# Designing a minibinder against a Lachnospiraceae Se/S carrier-like protein

The target is the putative Se/S carrier protein-like domain-containing protein from Lachnospiraceae.

Target sequence: MTKYYILFDNHEQAIKLRRDLQNAGIGSVIAPTPREASLCCGVCLRIDEQEYPALERYLKNNASTYRELKKINESFNAKRDSYL

Starting binder: HSKEKEDKKYFKKAVKNLKVLFKFQDEMELKDFINNLFDFAELVIKKFPKNKKYLKEAWKLVDEFISKSKHLDPKLMKKARKKLKKKFDKALKN

This is the structural model for those sequences.
Amino acid sequence: MTKYYILFDNHEQAIKLRRDLQNAGIGSVIAPTPREASLCCGVCLRIDEQEYPALERYLKNNASTYRELKKINESFNAKRDSYL
Amino acid sequence: HSKEKEDKKYFKKAVKNLKVLFKFQDEMELKDFINNLFDFAELVIKKFPKNKKYLKEAWKLVDEFISKSKHLDPKLMKKARKKLKKKFDKALKN
């Protein structure tokens, strides 16, 4: 399953964009930033694949502040999910 | 001199990121929060295997956040604490 992550320089950017996306009817979830992006803020926004077309249009049509948008295929991350 | 300053900066950033994560703990899936506690532990242990001060500070912070989150799922948080403590205890034996 593919998921999209929006990475930020600080959590204020994350809070603002999450609010703006919610107001636009685009689902997003606050999540920990992936460890590969350790230089970024500790929280990011995770968006399900189904929401991506609306997210893409929103970001194209609106001046939003974020560091990076990453696409991640999660179908083979079971190893990380098994800490417990 | 320069390495010590870089190590301190790196450790402080990792700590800051975990503190930011905890601010939003109620708004994220508990599984994501717990996995990040393990990622933080692994990061600090790998980066600072000989720095007992940073290892002790990292464990203290992890233990604090587990304690404050215990109400969300006491059984799961107890299991997480046990495994994380074992990781830090092993690292501190070096």
């Amino acid at each position: 399953m593919t998921k999209y992550y929006i990475l930020f320089d600080n959590h204020e950017q994350a809070i603002k964009l999450r609010r703006d996306l919610q107001n636009a009817g685009i689902g997003s979830v606050i999540a920990p930033t992936p460890r590969e992006a350790s230089l970024c803020c500790g929280v990011c926004l995770r968006i399900d694949e189904q929401e991506y077309p609306a997210l893409e249009r929103y970001l194209k049509n609106n001046a939003s502040t974020y560091r990076e948008l990453k696409k991640i295929n999660e179908s083979f991350n079971a190893k990380r999910d098994s800490y417990l | 001199h320069s390495k010590e300053k870089e190590d301190k900066k790196y450790f402080k950033k990792a700590v800051k990121n975990l503190k930011v994560l905890f601010k939003f703990q109620d708004e994220m899936e508990l599984k994501d929060f717990i996995n990040n506690l393990f990622d933080f532990a692994e990061l600090v242990i790998k980066k600072f295997p000989k720095n007992k001060k940073y290892l002790k500070e990292a464990w203290k912070l992890v233990d604090e956040f587990i304690s404050k989150s215990k109400h969300l799922d006491p059984k799961l948080m107890k299991k997480a604490r046990k495994k994380l403590k074992k990781k830090f205890d092993k690292a501190l034996k070096n």

All structures and binding effects here are computed rather than measured, so they may be mistaken.

## Around the target's I30 and P32

Problem: The starting binder is our first template, the design to beat. What happens with E to I at position 27 and K to N at position 31?

Solution: Computed binding holds steady, and the template stays. In helix 1, binder position 27 loses its salt bridge to target R18, while in helix 2, position 31 stops grazing target D81. New hydrogen bonds elsewhere may compensate.

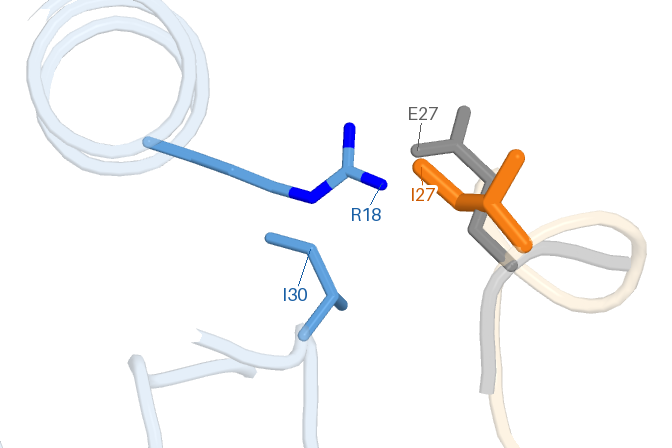
E to I at position 27 near target R18 and I30, with the old side chain gray, the new one orange and target residues blue. The close-ups each come from a single predicted structure, whose polar contacts are dashed; the text counts only contacts that most of the models share.

Problem: What about L to K at position 21 with N to Y at position 35?

Solution: This is expected to be a weaker binder. In the template, L21 rests against target P32 and N35 against target Y83. The variant cannot be placed reliably on the target, so its contacts offer no explanation.

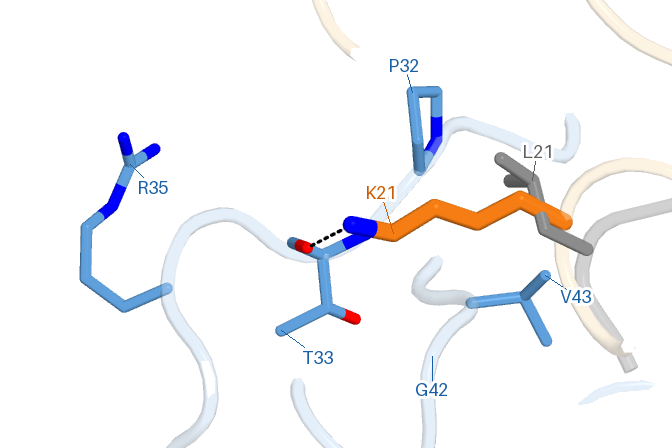
L to K at position 21 near target P32, G42 and V43.

Problem: How does N to G at position 36, in helix 2, fare?

Solution: Computed binding goes up, and this becomes the template. Binder N36 lay against target P32, which glycine only brushes. Removing the side chain may let the helices settle differently: binder K23 gains a hydrogen bond to target H11, N35 meets target R80, and E42 pairs with target K79, although the binder's loop loses some contact.

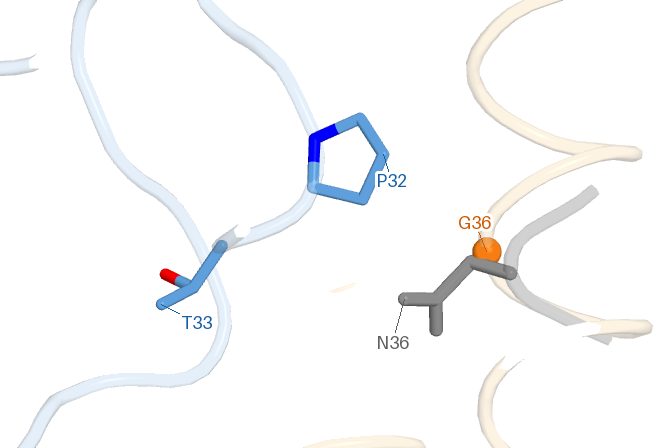
N to G at position 36 beside target P32 and T33.

## The target's tail and the P32 patch

Problem: What follows from L to R at position 21 with F to Y at position 38?

Solution: Computed binding goes down. Binder R21 still meets target P32 and adds a hydrogen bond to the target's G42 backbone. In helix 2, Y38 keeps target Y83 but loses L84, and binder D39 loses its hydrogen bond to target Y83. This trial cannot separate the two changes.

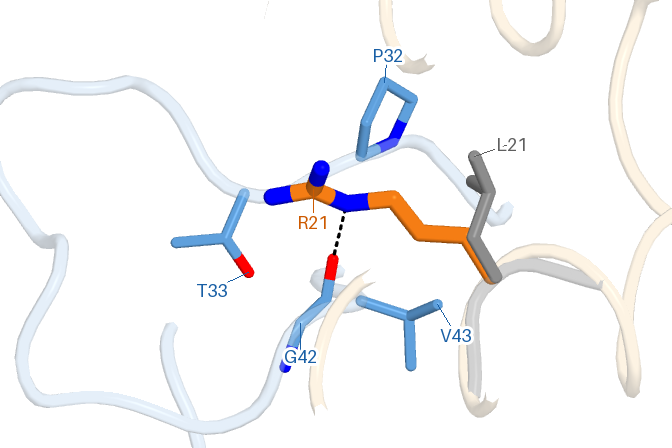
L to R at position 21 near target P32 and G42.

Problem: And F to M at position 38, alone?

Solution: A weaker binder is expected. The binder's F38 ring spans Y83 and L84 at the target's tail, whereas flexible methionine reaches only Y83. Binder D39 again loses its bond to target Y83, and E42 trades target K79 for R35.

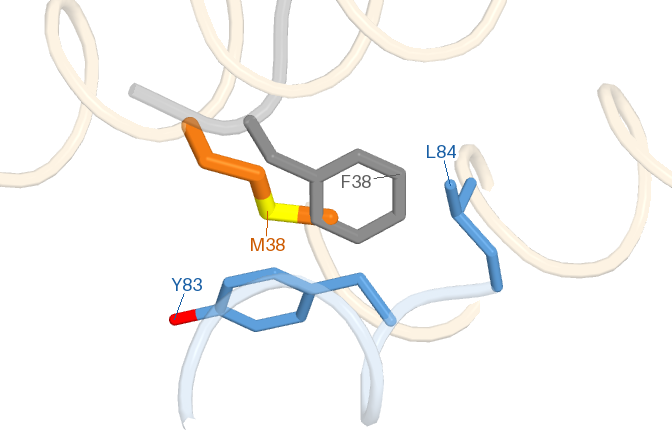
F to M at position 38 beside target Y83 and L84.

Problem: What does a branched side chain do, with F to I at position 38?

Solution: Computed binding falls. Isoleucine is hydrophobic but shorter, and touches target Y83 without L84. Binder I34 also leaves target L84, and the binder's D39 hydrogen bond and E42 salt bridge disappear. Hydrophobicity alone seems insufficient here.

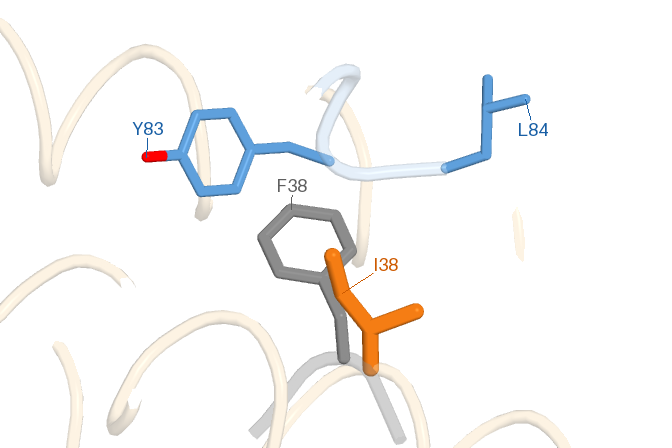
F to I at position 38 beside target Y83 and L84.

Problem: Where does L to V at position 21 take us?

Solution: Computed binding rises, giving a new template. Valine keeps the contact with target P32, which binder M28 now joins as binder D32 withdraws. A smaller nonpolar side chain may fit better against the proline ring.

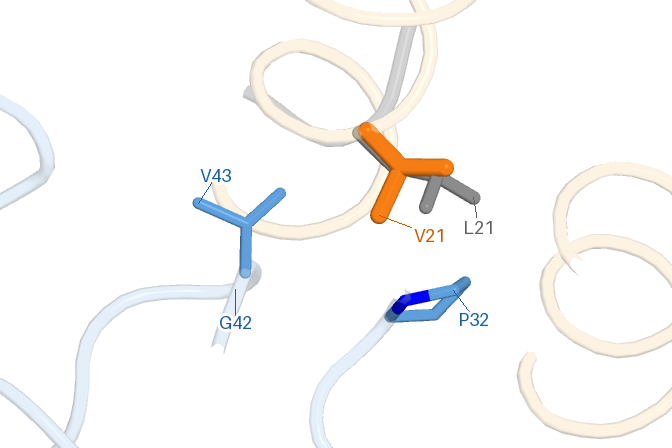
L to V at position 21 near target P32, G42 and V43.

Problem: What if we combine F to K at position 38 with D to R at position 39?

Solution: The pair is expected to make a weaker binder. Binder K38 retains target L84 but loses Y83. Binder D39 had a salt bridge to target R80 and a hydrogen bond to target Y83, while arginine merely skims target T33, P34 and R35. Either the lost ring or the reversed charge could be responsible.

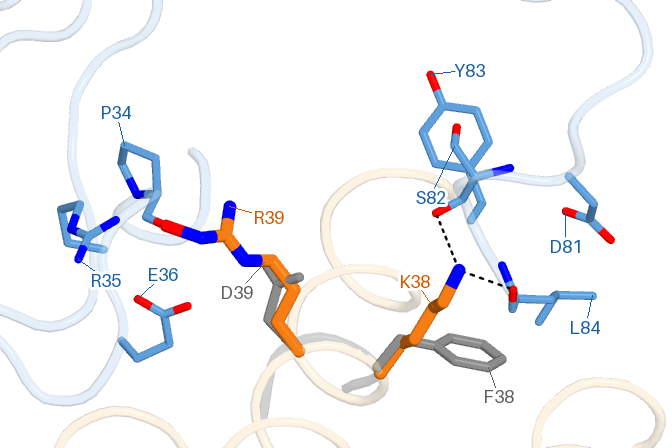
F to K at position 38 and D to R at position 39 near target R35, Y83 and L84.

## The rim, the loop and the outer helices

Problem: Does P to K at position 74, in helix 4, matter?

Solution: Computed binding is about the same, so the template keeps proline. Neither residue makes lasting contact with the target.

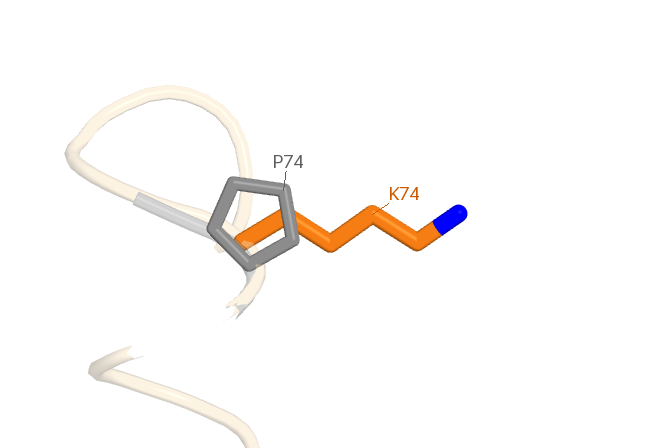
P to K at position 74, with no target residue close enough to draw.

Problem: How about L to E at position 43, in helix 2?

Solution: Computed binding stays level, and the change is set aside. Leucine had no regular partner on the target, and glutamate only grazes target S38.

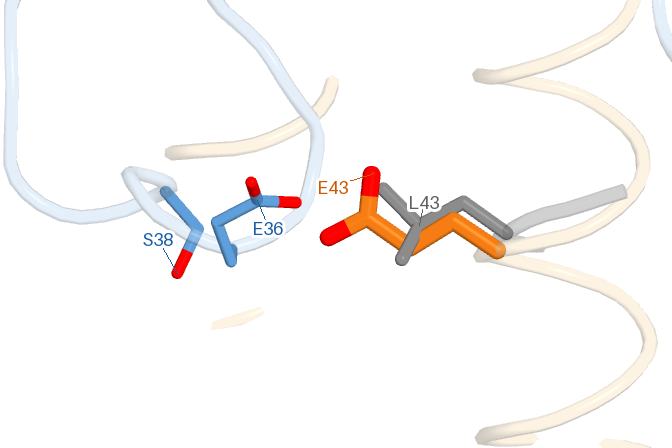
L to E at position 43 near target E36 and S38.

Problem: What comes of A to V at position 80, in helix 4?

Solution: Computed binding drops. Both residues only brush target L84, but binder F38 now loses that leucine, and binder N35 loses target R80 and Y83. The extra bulk may unseat the target's tail.

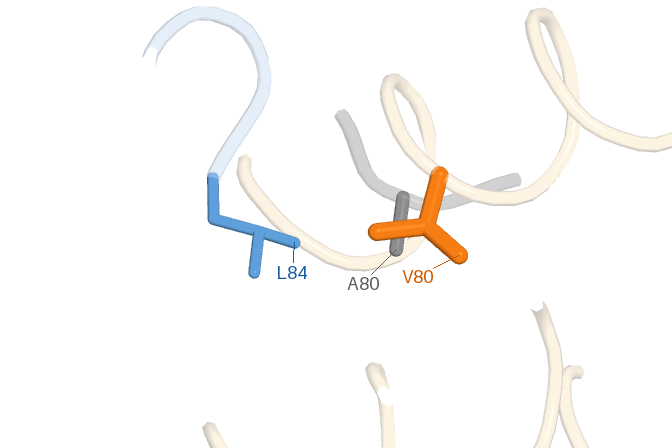
A to V at position 80 beside target L84.

Problem: In the loop after helix 1, what does E to T at position 29 do?

Solution: It leaves computed binding much as it was, and the template stands. In this template, E29 forms a salt bridge with target R46, while threonine finds no steady partner. That bridge appears dispensable.

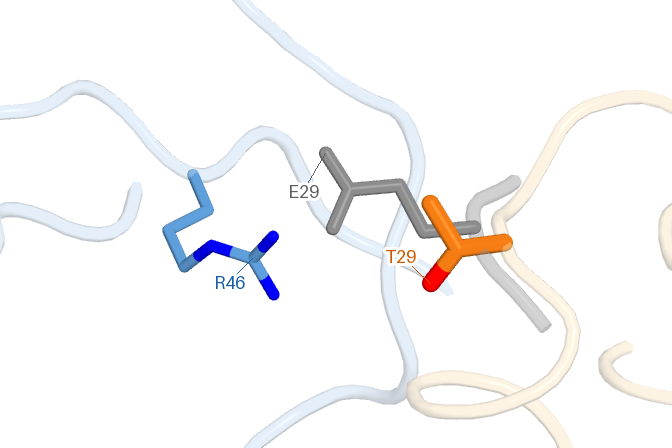
E to T at position 29 near target R46.

Problem: Suppose we pair M to I at position 28 with N to D at position 35?

Solution: We expect a weaker binder. Binder M28 covers target I30, A31 and P32, whereas isoleucine misses A31. Binder D35 keeps target R80 but loses Y83, and binder F38 and D39 also give up tail contacts. With both patches disturbed, neither change can be singled out.

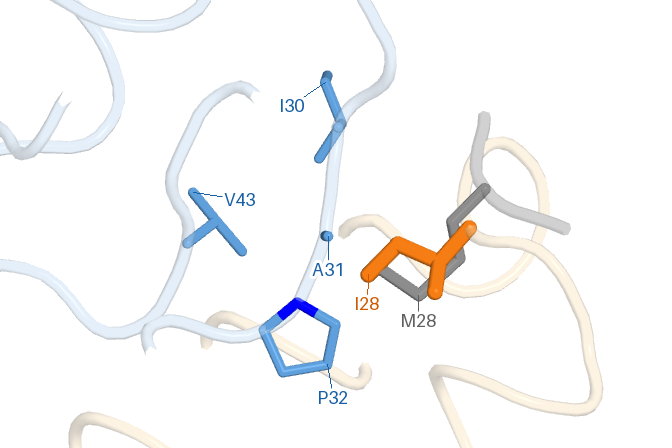
M to I at position 28 near target I30, A31 and P32.

Problem: What is the effect of F to L at position 65, in helix 3?

Solution: Computed binding hardly moves, and phenylalanine stays. Neither side chain engages the target, and the contacts elsewhere are unchanged.

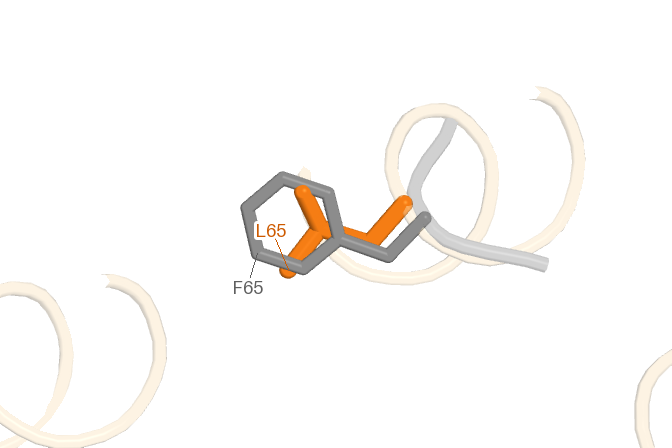
F to L at position 65, with no target residue close enough to draw.

## From the target's G42 loop to its tail and V29 strand

Problem: How does the binder respond to N to L at position 17 with D to S at position 39?

Solution: Computed binding goes down sharply. In helix 1, leucine still touches target G42 but cannot make asparagine's hydrogen bond to its backbone. Short, neutral serine loses both the salt bridge to target R80 and the hydrogen bond to target Y83. These polar losses probably explain the fall, though each change's share is unknown.

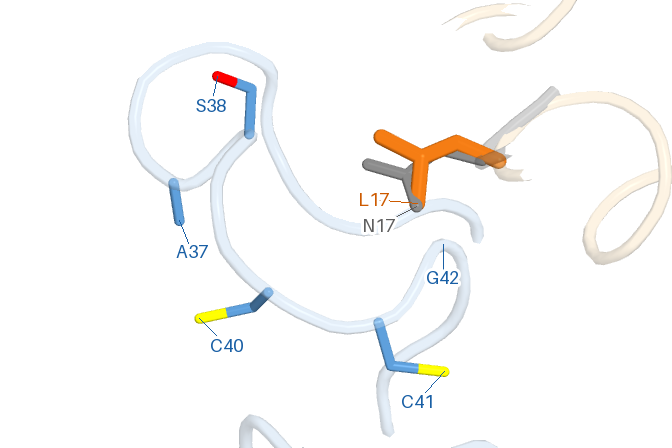
N to L at position 17 near target S38, C40 and G42.

Problem: What about K to E at position 23 with K to M at position 83?

Solution: This variant is expected to bind more weakly. Binder K23 hydrogen-bonds to target H11, and glutamate makes no lasting contact. In helix 4, methionine exchanges lysine's hydrogen bond to the target's Y83 backbone for nonpolar contact with target L84. Either lost bond could matter.

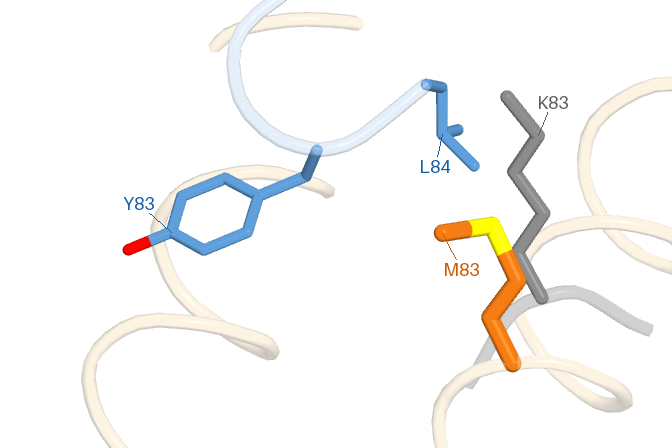
K to M at position 83 beside target Y83 and L84.

Problem: Does Y to F at position 10, in helix 1, make a difference?

Solution: Computed binding is essentially unchanged, and the template keeps tyrosine. With or without its hydroxyl, the ring has no steady hold on the target.

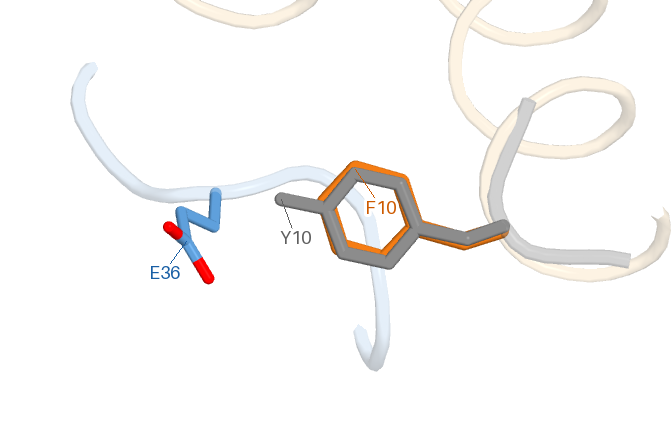
Y to F at position 10 near target E36.

Problem: How does F to L at position 38 compare with the template?

Solution: Computed binding declines. Like methionine and isoleucine, leucine meets target Y83 but misses L84, and binder D39 loses its hydrogen bond. Binder I34 and N35 lose tail contacts too. Phenylalanine's broad, nonpolar ring may hold this whole patch in place.

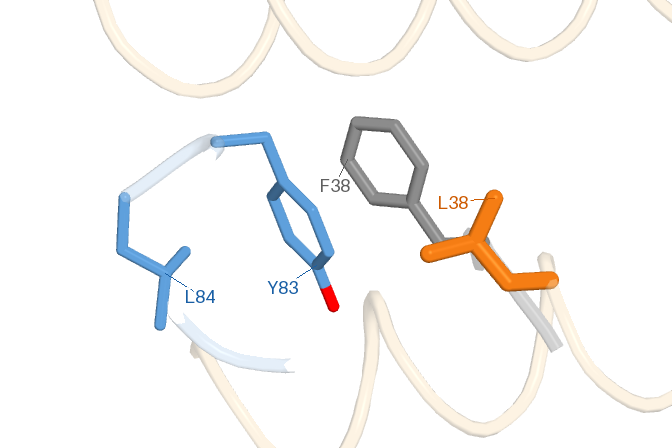
F to L at position 38 beside target Y83 and L84.

Problem: What happens with E to P at position 29 and L to I at position 84 of the binder?

Solution: This is expected to be a stronger binder, and both changes are kept. Proline trades the salt bridge with target R46 for contact with target V29, and may also stiffen the loop. Binder position 84, in helix 4, has no steady target contact before or after. The trial does not isolate either change.

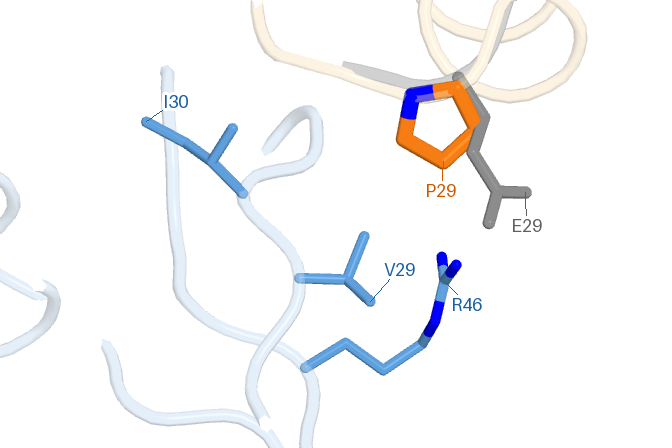
E to P at position 29 near target V29, I30 and R46.

## The whole interface

The best design carries L to V at position 21, E to P at position 29, N to G at position 36 and L to I at position 84. It is expected to be a far stronger binder than the start, and its interface is modelled with confidence.

Final binder: HSKEKEDKKYFKKAVKNLKVVFKFQDEMPLKDFINGLFDFAELVIKKFPKNKKYLKEAWKLVDEFISKSKHLDPKLMKKARKKIKKKFDKALKN

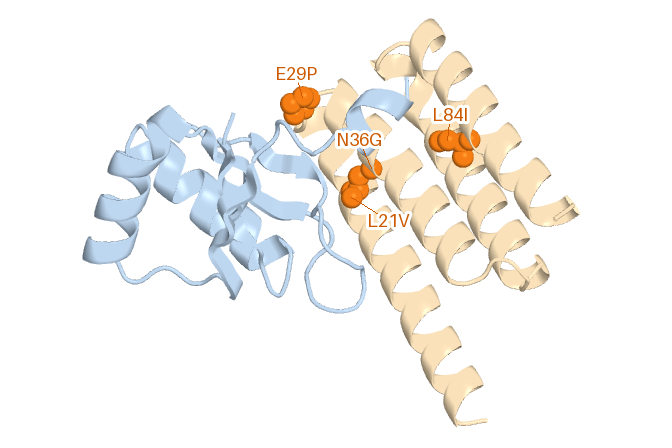
The final complex, with the target pale blue, the binder pale orange and side chains that differ from the start as orange spheres.

Around target P32, the predictions favor compact binder residues, valine at 21 and glycine at 36. Nearby, binder F24 covers target H11, I15, I30 and V43, while binder M28 and P29 lay nonpolar surface along the target's strand. At the target's tail, they favor phenylalanine at binder position 38, spanning target Y83 and L84, with a small alanine at binder position 80.

The favored designs also keep their polar contacts: binder D39 with target R80 and Y83, N35 with the same pair, N17 with the target's C40 and G42 backbone, K23 with target H11, and K83 with the target's Y83 backbone. These positions were changed only in pairs, so their individual importance is inferred.

The predictions argue against replacing binder F38 or enlarging A80 and, less directly, against placing a positive charge at position 21 or removing those polar side chains. Single changes at binder positions 10, 43, 65 and 74, which have little contact with the target, leave computed binding about where it is.